# A nanobody against rhamnulose-1-phosphate aldolase

A loop cysteine, with a lysine and a proline beside it and short helices nearby, marked the binding site on this rhamnulose-1-phosphate aldolase from a Bacteroidales bacterium. The binder was a 112-residue nanobody. All structures and binding effects here were computed, not measured, and may be mistaken.

Target sequence: MLFTDTINLCAEVAGMLWQRGWAERNGGNLVVNITSDVDDNIRRLPPLVAPVAIGTTLEAIAGQYFYCKATGCRMRDLARKPMDNGVIIRIAPSGEAYEIIACKPLQPTSELPSHLAIHNYLAANRQEMKASLHTHPTELVALSHVEELCNTERMNETLWSMIPETRLFCPKGLGFLPYAEPGSQELADGTLEQLHEHDAVMWEKHGMIAVGTDMMDAFDTIDILNKAAQIRCAIPC

Starting nanobody: EVQLVESGGGLVQAGGSLRLSCVASGIDFFEHYIAWYRQPPGNERDWVATIDDEDTYSADSVKGRFTVSRDNAKNTLYLQMNSLEPEDTATYYCWDLYYVIWGQGTLVTVSS

Modelled complex:
Amino acid sequence: MLFTDTINLCAEVAGMLWQRGWAERNGGNLVVNITSDVDDNIRRLPPLVAPVAIGTTLEAIAGQYFYCKATGCRMRDLARKPMDNGVIIRIAPSGEAYEIIACKPLQPTSELPSHLAIHNYLAANRQEMKASLHTHPTELVALSHVEELCNTERMNETLWSMIPETRLFCPKGLGFLPYAEPGSQELADGTLEQLHEHDAVMWEKHGMIAVGTDMMDAFDTIDILNKAAQIRCAIPC
Amino acid sequence: EVQLVESGGGLVQAGGSLRLSCVASGIDFFEHYIAWYRQPPGNERDWVATIDDEDTYSADSVKGRFTVSRDNAKNTLYLQMNSLEPEDTATYYCWDLYYVIWGQGTLVTVSS
């Protein structure tokens, strides 16, 4: 697959997130591993700026390539011009830094370290999983305000019971994390732990993150889970 | 067939100026990210400057001295290089991100 096809898929998903109202302003972010899609023309690109320290060592993704939403950019703008609203990065051979190599010296999402930790786990344990997607699906977030649903077992009993497709397409269910400060180490660590058992993790009163084989697969997981949440919210009780 | 052809390189004295051109065929520049890179002799290729629809970006080493521009009617990218220094000696390439292609390069030599 050409890496531009992978990036255009991210743009398509970003447009759908905006249309659903799940990506208000610059909300949400996405990261995709494009290592298998880059050729020598991309690999020979020098960095645009000095390397940026990650703050830890991510050995499993050392030397790998990612497309990332740029900080402060809107999903609706990424949908129209993904090269204007994202960056291509390369992880240093040490696994301790990344280089921004295209197209312009934008900073990647401020949540990039959390995504890279996830991709490091995926590269080591779930190599088929190339995509991570954080967004604010309205009905899932609404359900995370209901105290009795704020645990993995109860949330999944509820979501799975709404429509048969939920268990069919998301048999691992949604991992649930209690509220943690956005961007915190607590949120990142809890998310990684939940990804051992799940492909999607709900962040109480905030949003969620899903992983997938590509960005559409990650979106599909969120979409089916939020469909169940929509049905639950529509039931009078 | 998509091609990028650089021209305008040559020998110039330190402190001088030179204007490089990159002509594209088989593509329309006006919707693309296009950039100048350079490769000094015996060294790796370095980013020089990028132009998108509305803005330009340049490496710190050339800020204030080099200006990237384009002429969409001629399908041409330009690099105006002023106040040239011997360390600017390199082969200069244009590059298009969308098609992921390089030009053949044009040599600039800056003498003391």

Numbering runs sequentially along each chain and follows no antibody scheme. Every swap was made in the binder, on the running best.

## The aromatic contacts

Round 1 tried Y33R in CDR1, where Tyr33 lay against target Met83, Asp84 and Cys103 and hydrogen-bonded to Asp84. The variant was predicted to bind less avidly than the running best. No reliable pose emerged. Arginine could in principle pair with Asp84, but may have suited the nonpolar neighbors poorly.

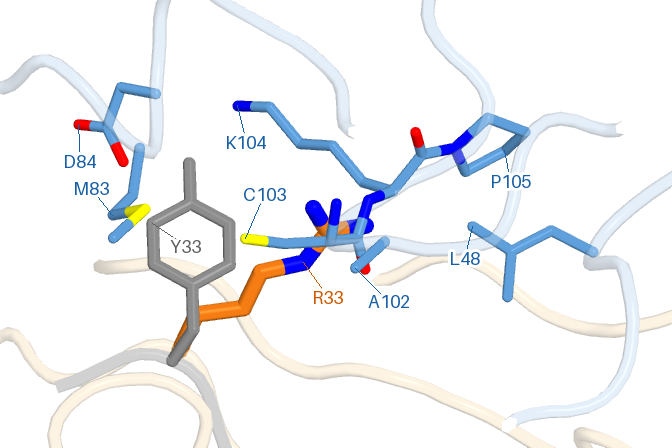
Y33R overlaid on the earlier pose near target Met83, Asp84 and Cys103, with the old side chain gray, the new one orange and target residues blue. Each close-up shows one of several predicted models, with close polar atoms joined by dashes; the text follows the consensus of the predictions, so the two can differ.

Round 2 made Y57I in CDR2, replacing a ring that rested on target Lys104 and Pro105. It was flagged as probably looser than the running best, and its placement was uncertain. A flat ring may cover proline and the lysine's carbon chain better than a branched group can.

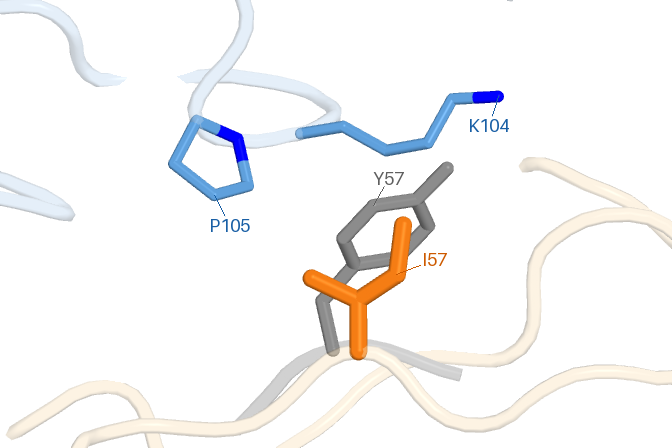
Y57I beside target Lys104 and Pro105.

In round 3, W95I replaced a CDR3 tryptophan that contacted target Ile42 and Leu45. The interface was computed to be better, and the variant became the running best. Ile95 only grazed Leu45, while binder Val100 reached that residue and binder Arg45 met target Pro46. Some other contacts were lost, but removing the bulky ring may have let the neighbors settle more comfortably.

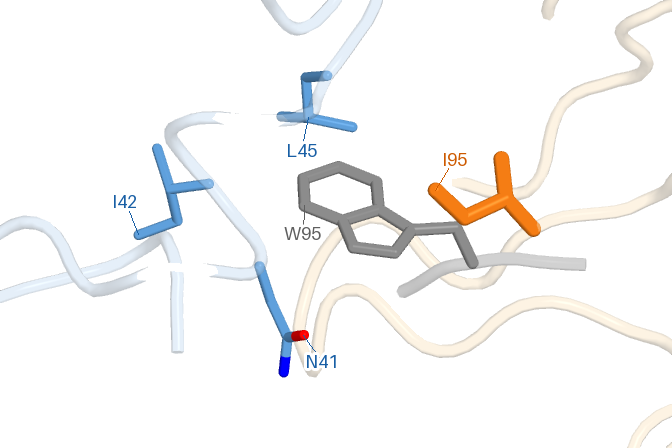
W95I with target Asn41, Ile42 and Leu45.

Round 4 tested Y33G, removing the tyrosine that covered target Met83, Asp84 and Cys103 and now bonded to both the side chain and backbone of Asp84. Predicted binding was impaired. Gly33 made only faint contact with Asp84, and the two contacts just gained by binder Arg45 and Val100 disappeared. Apparently nothing in this design made up for the missing ring.

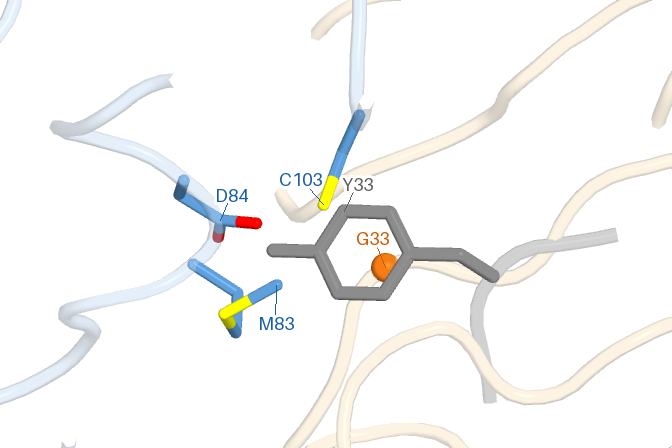
Y33G with target Met83, Asp84 and Cys103.

Round 5 combined Y33K/Y98W. Tyr33 still held the same patch, while Tyr98 in CDR3 touched target Met1 and Phe3 and shared a backbone hydrogen bond with Leu2. The pair was expected to bind far less avidly than the running best. It could not be placed with confidence. The result echoed Y33R, although either swap could have been responsible.

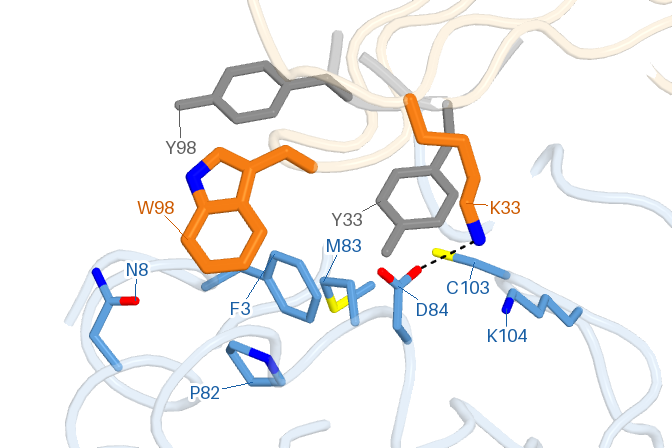
Y33K/Y98W near target Phe3, Asn8, Met83, Asp84 and Cys103.

## The flanks at target Ile42 and Lys104

Round 6 introduced V100Y in CDR3, where the valine sat against target Asn41, Ile42 and Leu45. It came out as probably looser than the running best. Tyr100 kept Ile42 and Leu45, reached Phe3 and bonded to Asn41 through its own backbone. Elsewhere, binder Tyr33 lost its bond to the target Asp84 backbone and binder Tyr57 left target Pro105. The larger ring may have gained locally at the expense of the opposite flank.

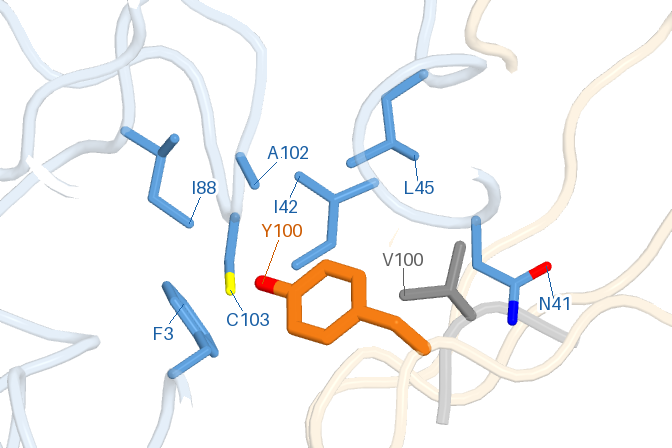
V100Y among target Phe3, Asn41, Ile42 and Leu45.

Round 7 tried V100I, adding one carbon to the same valine against target Asn41, Ile42 and Leu45. The modelled interface was far worse than that of the running best. With no dependable pose, there were no contacts to explain so large an effect from so small a change.

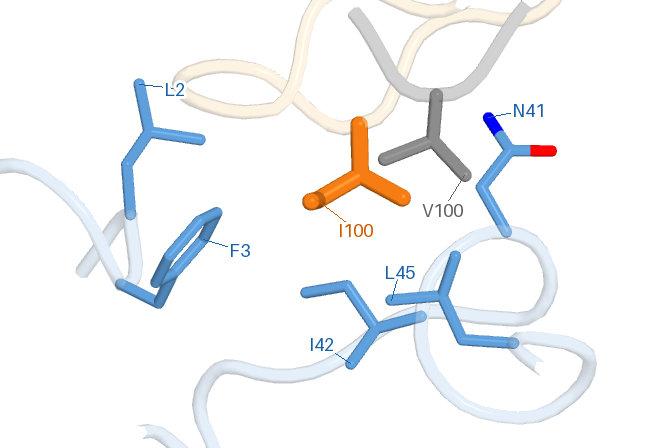
V100I near target Asn41, Ile42 and Leu45.

Round 8 made Y57D, where the tyrosine lay on target Lys104 and Pro105 and hydrogen-bonded to the lysine. Predicted binding was severely impaired. Asp57 formed no lasting contact, the nanobody shifted, and binder Tyr33 lost its hold on target Met83 and its bonds to Asp84. As with isoleucine, loss of the ring was the likely problem, and a charge opposite to the lysine's was no substitute.

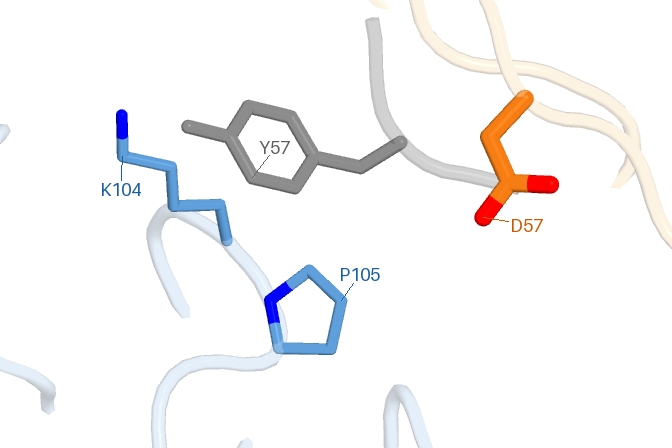
Y57D beside target Lys104 and Pro105.

Round 9 paired T50H/Y98R. Thr50 in CDR2 only brushed target Cys103, and Tyr98 lay along the target's first three residues. The variant was likely to bind far less avidly than the running best. No trustworthy pose was found. Histidine may have crowded the cysteine loop, or arginine may have suited a nonpolar patch badly, but the effects could not be separated.

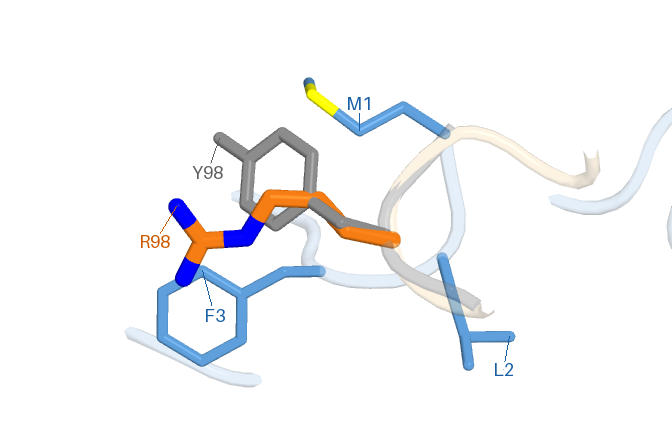
Y98R overlaid on the earlier pose beside target Met1, Leu2 and Phe3.

Round 10 combined D52S/V100A. Asp52 in CDR2 formed a salt bridge with target Lys104 while sitting near the like-charged Asp84, and Val100 contacted target Asn41, Ile42 and Leu45. The pair was flagged as probably looser than the running best. Ser52 gave up the salt bridge, and Ala100 packed only against Ile42, with a backbone bond to Asn41. Either loss could have outweighed the relief from repulsion and a new bridge between binder Glu54 and target Lys81.

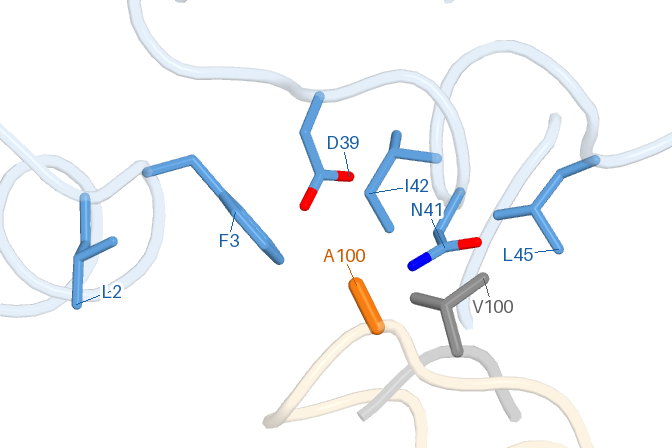
V100A with target Asn41, Ile42 and Leu45.

## Around target Asp84 and Cys103

Round 11 tested H32E/Y33G in CDR1. His32 had no stable target contact, whereas Tyr33 covered target Met83, Asp84 and Cys103 and bonded to Asp84. The interface was predicted to be better, and both swaps entered the running best. Glu32 lay along target Lys81 through Asp84 and hydrogen-bonded to the Met83 backbone, while the backbone of Gly33 bonded to Asp84.

Because Y33G alone had hurt this same parent, Glu32 made the difference, though it was never tried with the tyrosine in place. Glycine plausibly let the loop draw close enough for glutamate to take over the patch, despite the nearby negative charge.

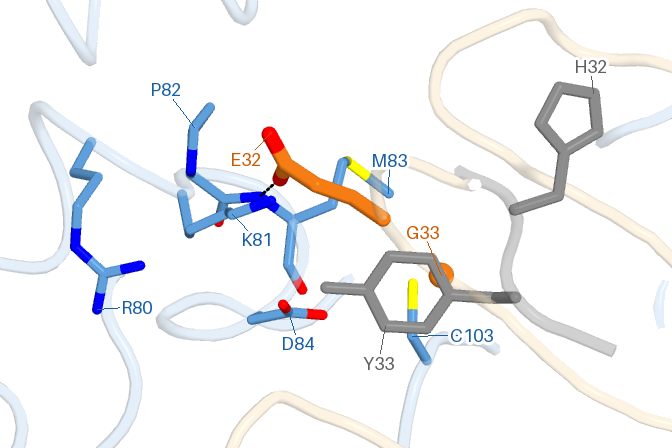
H32E/Y33G against target Lys81, Pro82, Met83 and Asp84.

Round 12 tried D52H, replacing the aspartate that touched target Asp84 and bridged to Lys104. Computed binding was heavily impaired, and the pose was unreliable. Histidine, like serine earlier, removed the negative charge, which suggested that pairing with the lysine mattered.

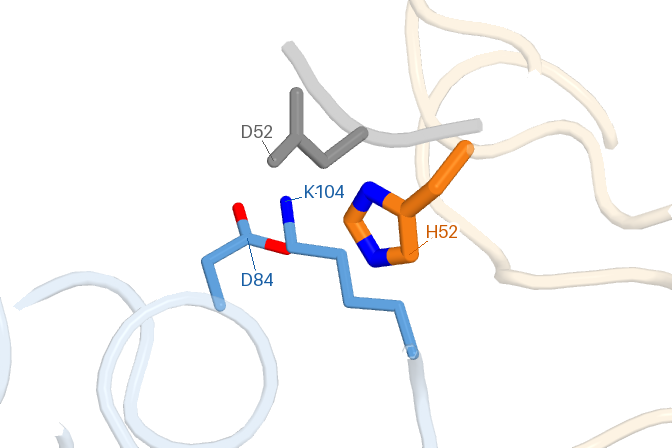
D52H near target Asp84 and Lys104.

Round 13 made L97A in CDR3, where the leucine contacted target Leu45, Met83 and Cys103. The variant was predicted to bind far more avidly and became the running best. Ala97 touched only Cys103, while binder Thr50 gained packing on that cysteine and binder Tyr98 reached target Pro82. The leucine had probably acted as a wedge, and a methyl group let the surrounding residues close in.

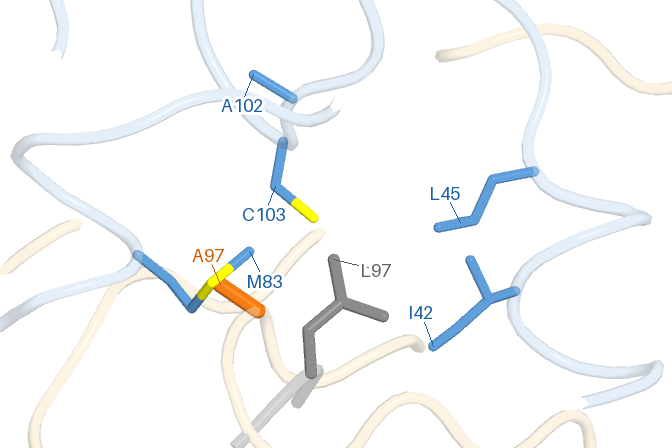
L97A with target Leu45, Met83 and Cys103.

Round 14 combined E31I/Y98V. The backbone of Glu31 in CDR1 bonded to target Lys81, and Tyr98 now rested on target Thr4, Pro82 and Met83 and bonded to Asn8. Binding was probably indistinguishable from that of the running best, which was retained. Both new side chains made only glancing contacts. Binder Trp47 gained target Leu48 and binder Val100 gained a backbone bond to target Asn41, which may have offset the losses.

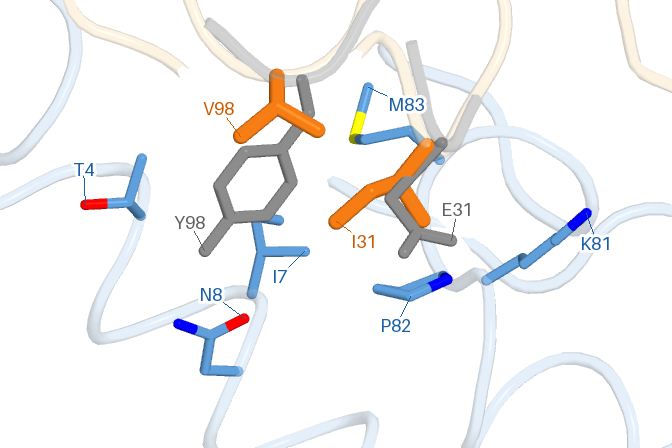
E31I/Y98V near target Thr4, Asn8, Lys81, Pro82 and Met83.

Round 15 tested A97V, enlarging the alanine that touched only target Cys103. The modelled interface was far worse than that of the running best. Val97 added target Met83 and Ala102, but binder Gly33 lost its bond to target Asp84 and binder Tyr98 left target Pro82. Two extra carbons seemed enough to push the neighbors away.

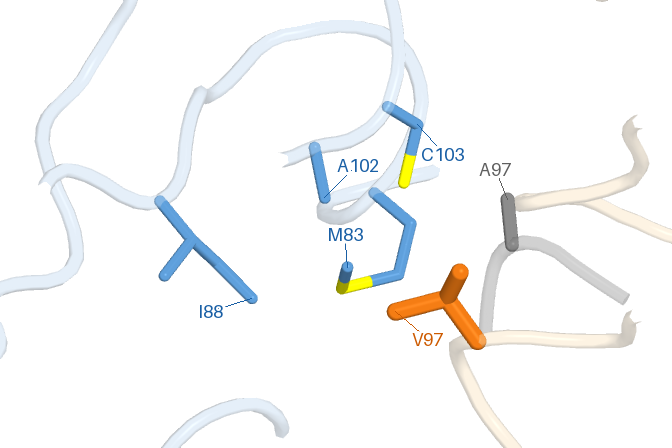
A97V among target Met83, Ala102 and Cys103.

Round 16 paired E32A/A97M. Glu32 spanned target Lys81 through Asp84, bonding to the backbones of Met83 and Asp84, and Ala97 sat on target Cys103. Predicted binding was greatly impaired. Ala32 scarcely reached Asp84, while Met97 spread over Leu45, Ala102 and Cys103. The same Gly33 and Tyr98 contacts vanished as with valine, consistent with crowding, though losing the glutamate could also have contributed.

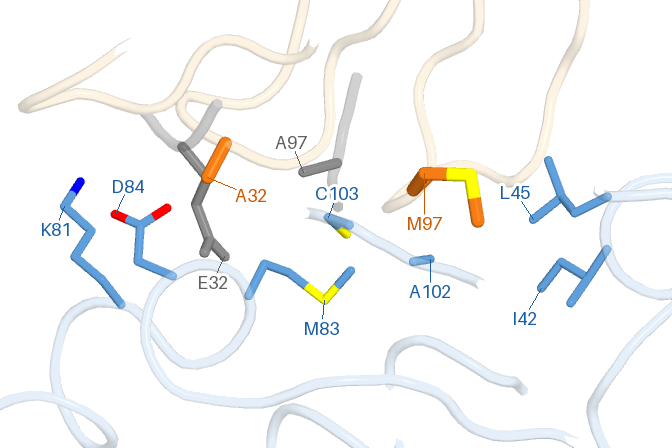
E32A/A97M with target Leu45, Lys81, Met83, Asp84 and Cys103.

## The whole interface

The best design came from round 13 and carried H32E/Y33G/W95I/L97A. It had a confidently modelled interface and was predicted to bind far better than the starting nanobody.

Final nanobody: EVQLVESGGGLVQAGGSLRLSCVASGIDFFEEGIAWYRQPPGNERDWVATIDDEDTYSADSVKGRFTVSRDNAKNTLYLQMNSLEPEDTATYYCIDAYYVIWGQGTLVTVSS

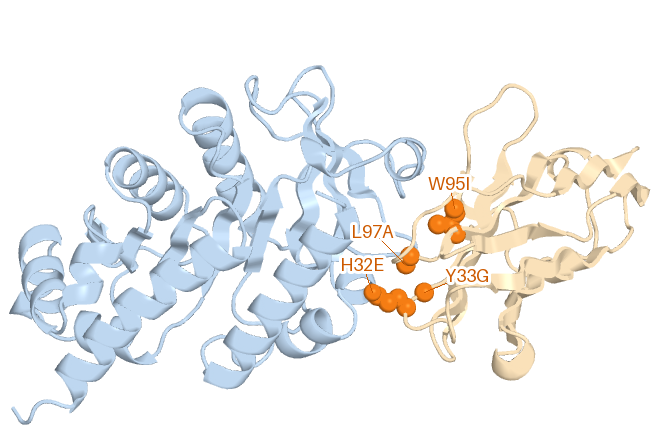
The final complex, with the target pale blue, the binder pale orange and side chains that differ from the start as orange spheres.

The predictions favored a close approach to target Cys103, with alanine at binder position 97 and isoleucine in place of tryptophan at 95. Along target Lys81 to Asp84, they favored Glu32 and Gly33 together, hydrogen-bonding through side chain and backbone respectively. Target Lys104 and Pro105 were best served by the negative charge of binder Asp52 and the ring of Tyr57, and target Asn41, Ile42 and Leu45 by binder Val100. Binder Asp53, paired with target Lys81, and framework Trp47 and Trp102 also contributed contacts but were never varied. Positions 31 and 98 tolerated a joint change to isoleucine and valine.

The predictions argued against anything larger than alanine at 97, a positive charge at 33, glycine at 33 without Glu32, and the replacements tried at 52, 57 and 100. Extra contacts from one bulky side chain repeatedly came at the expense of contacts elsewhere, so a snug fit of the loops appeared to matter more than side-chain size.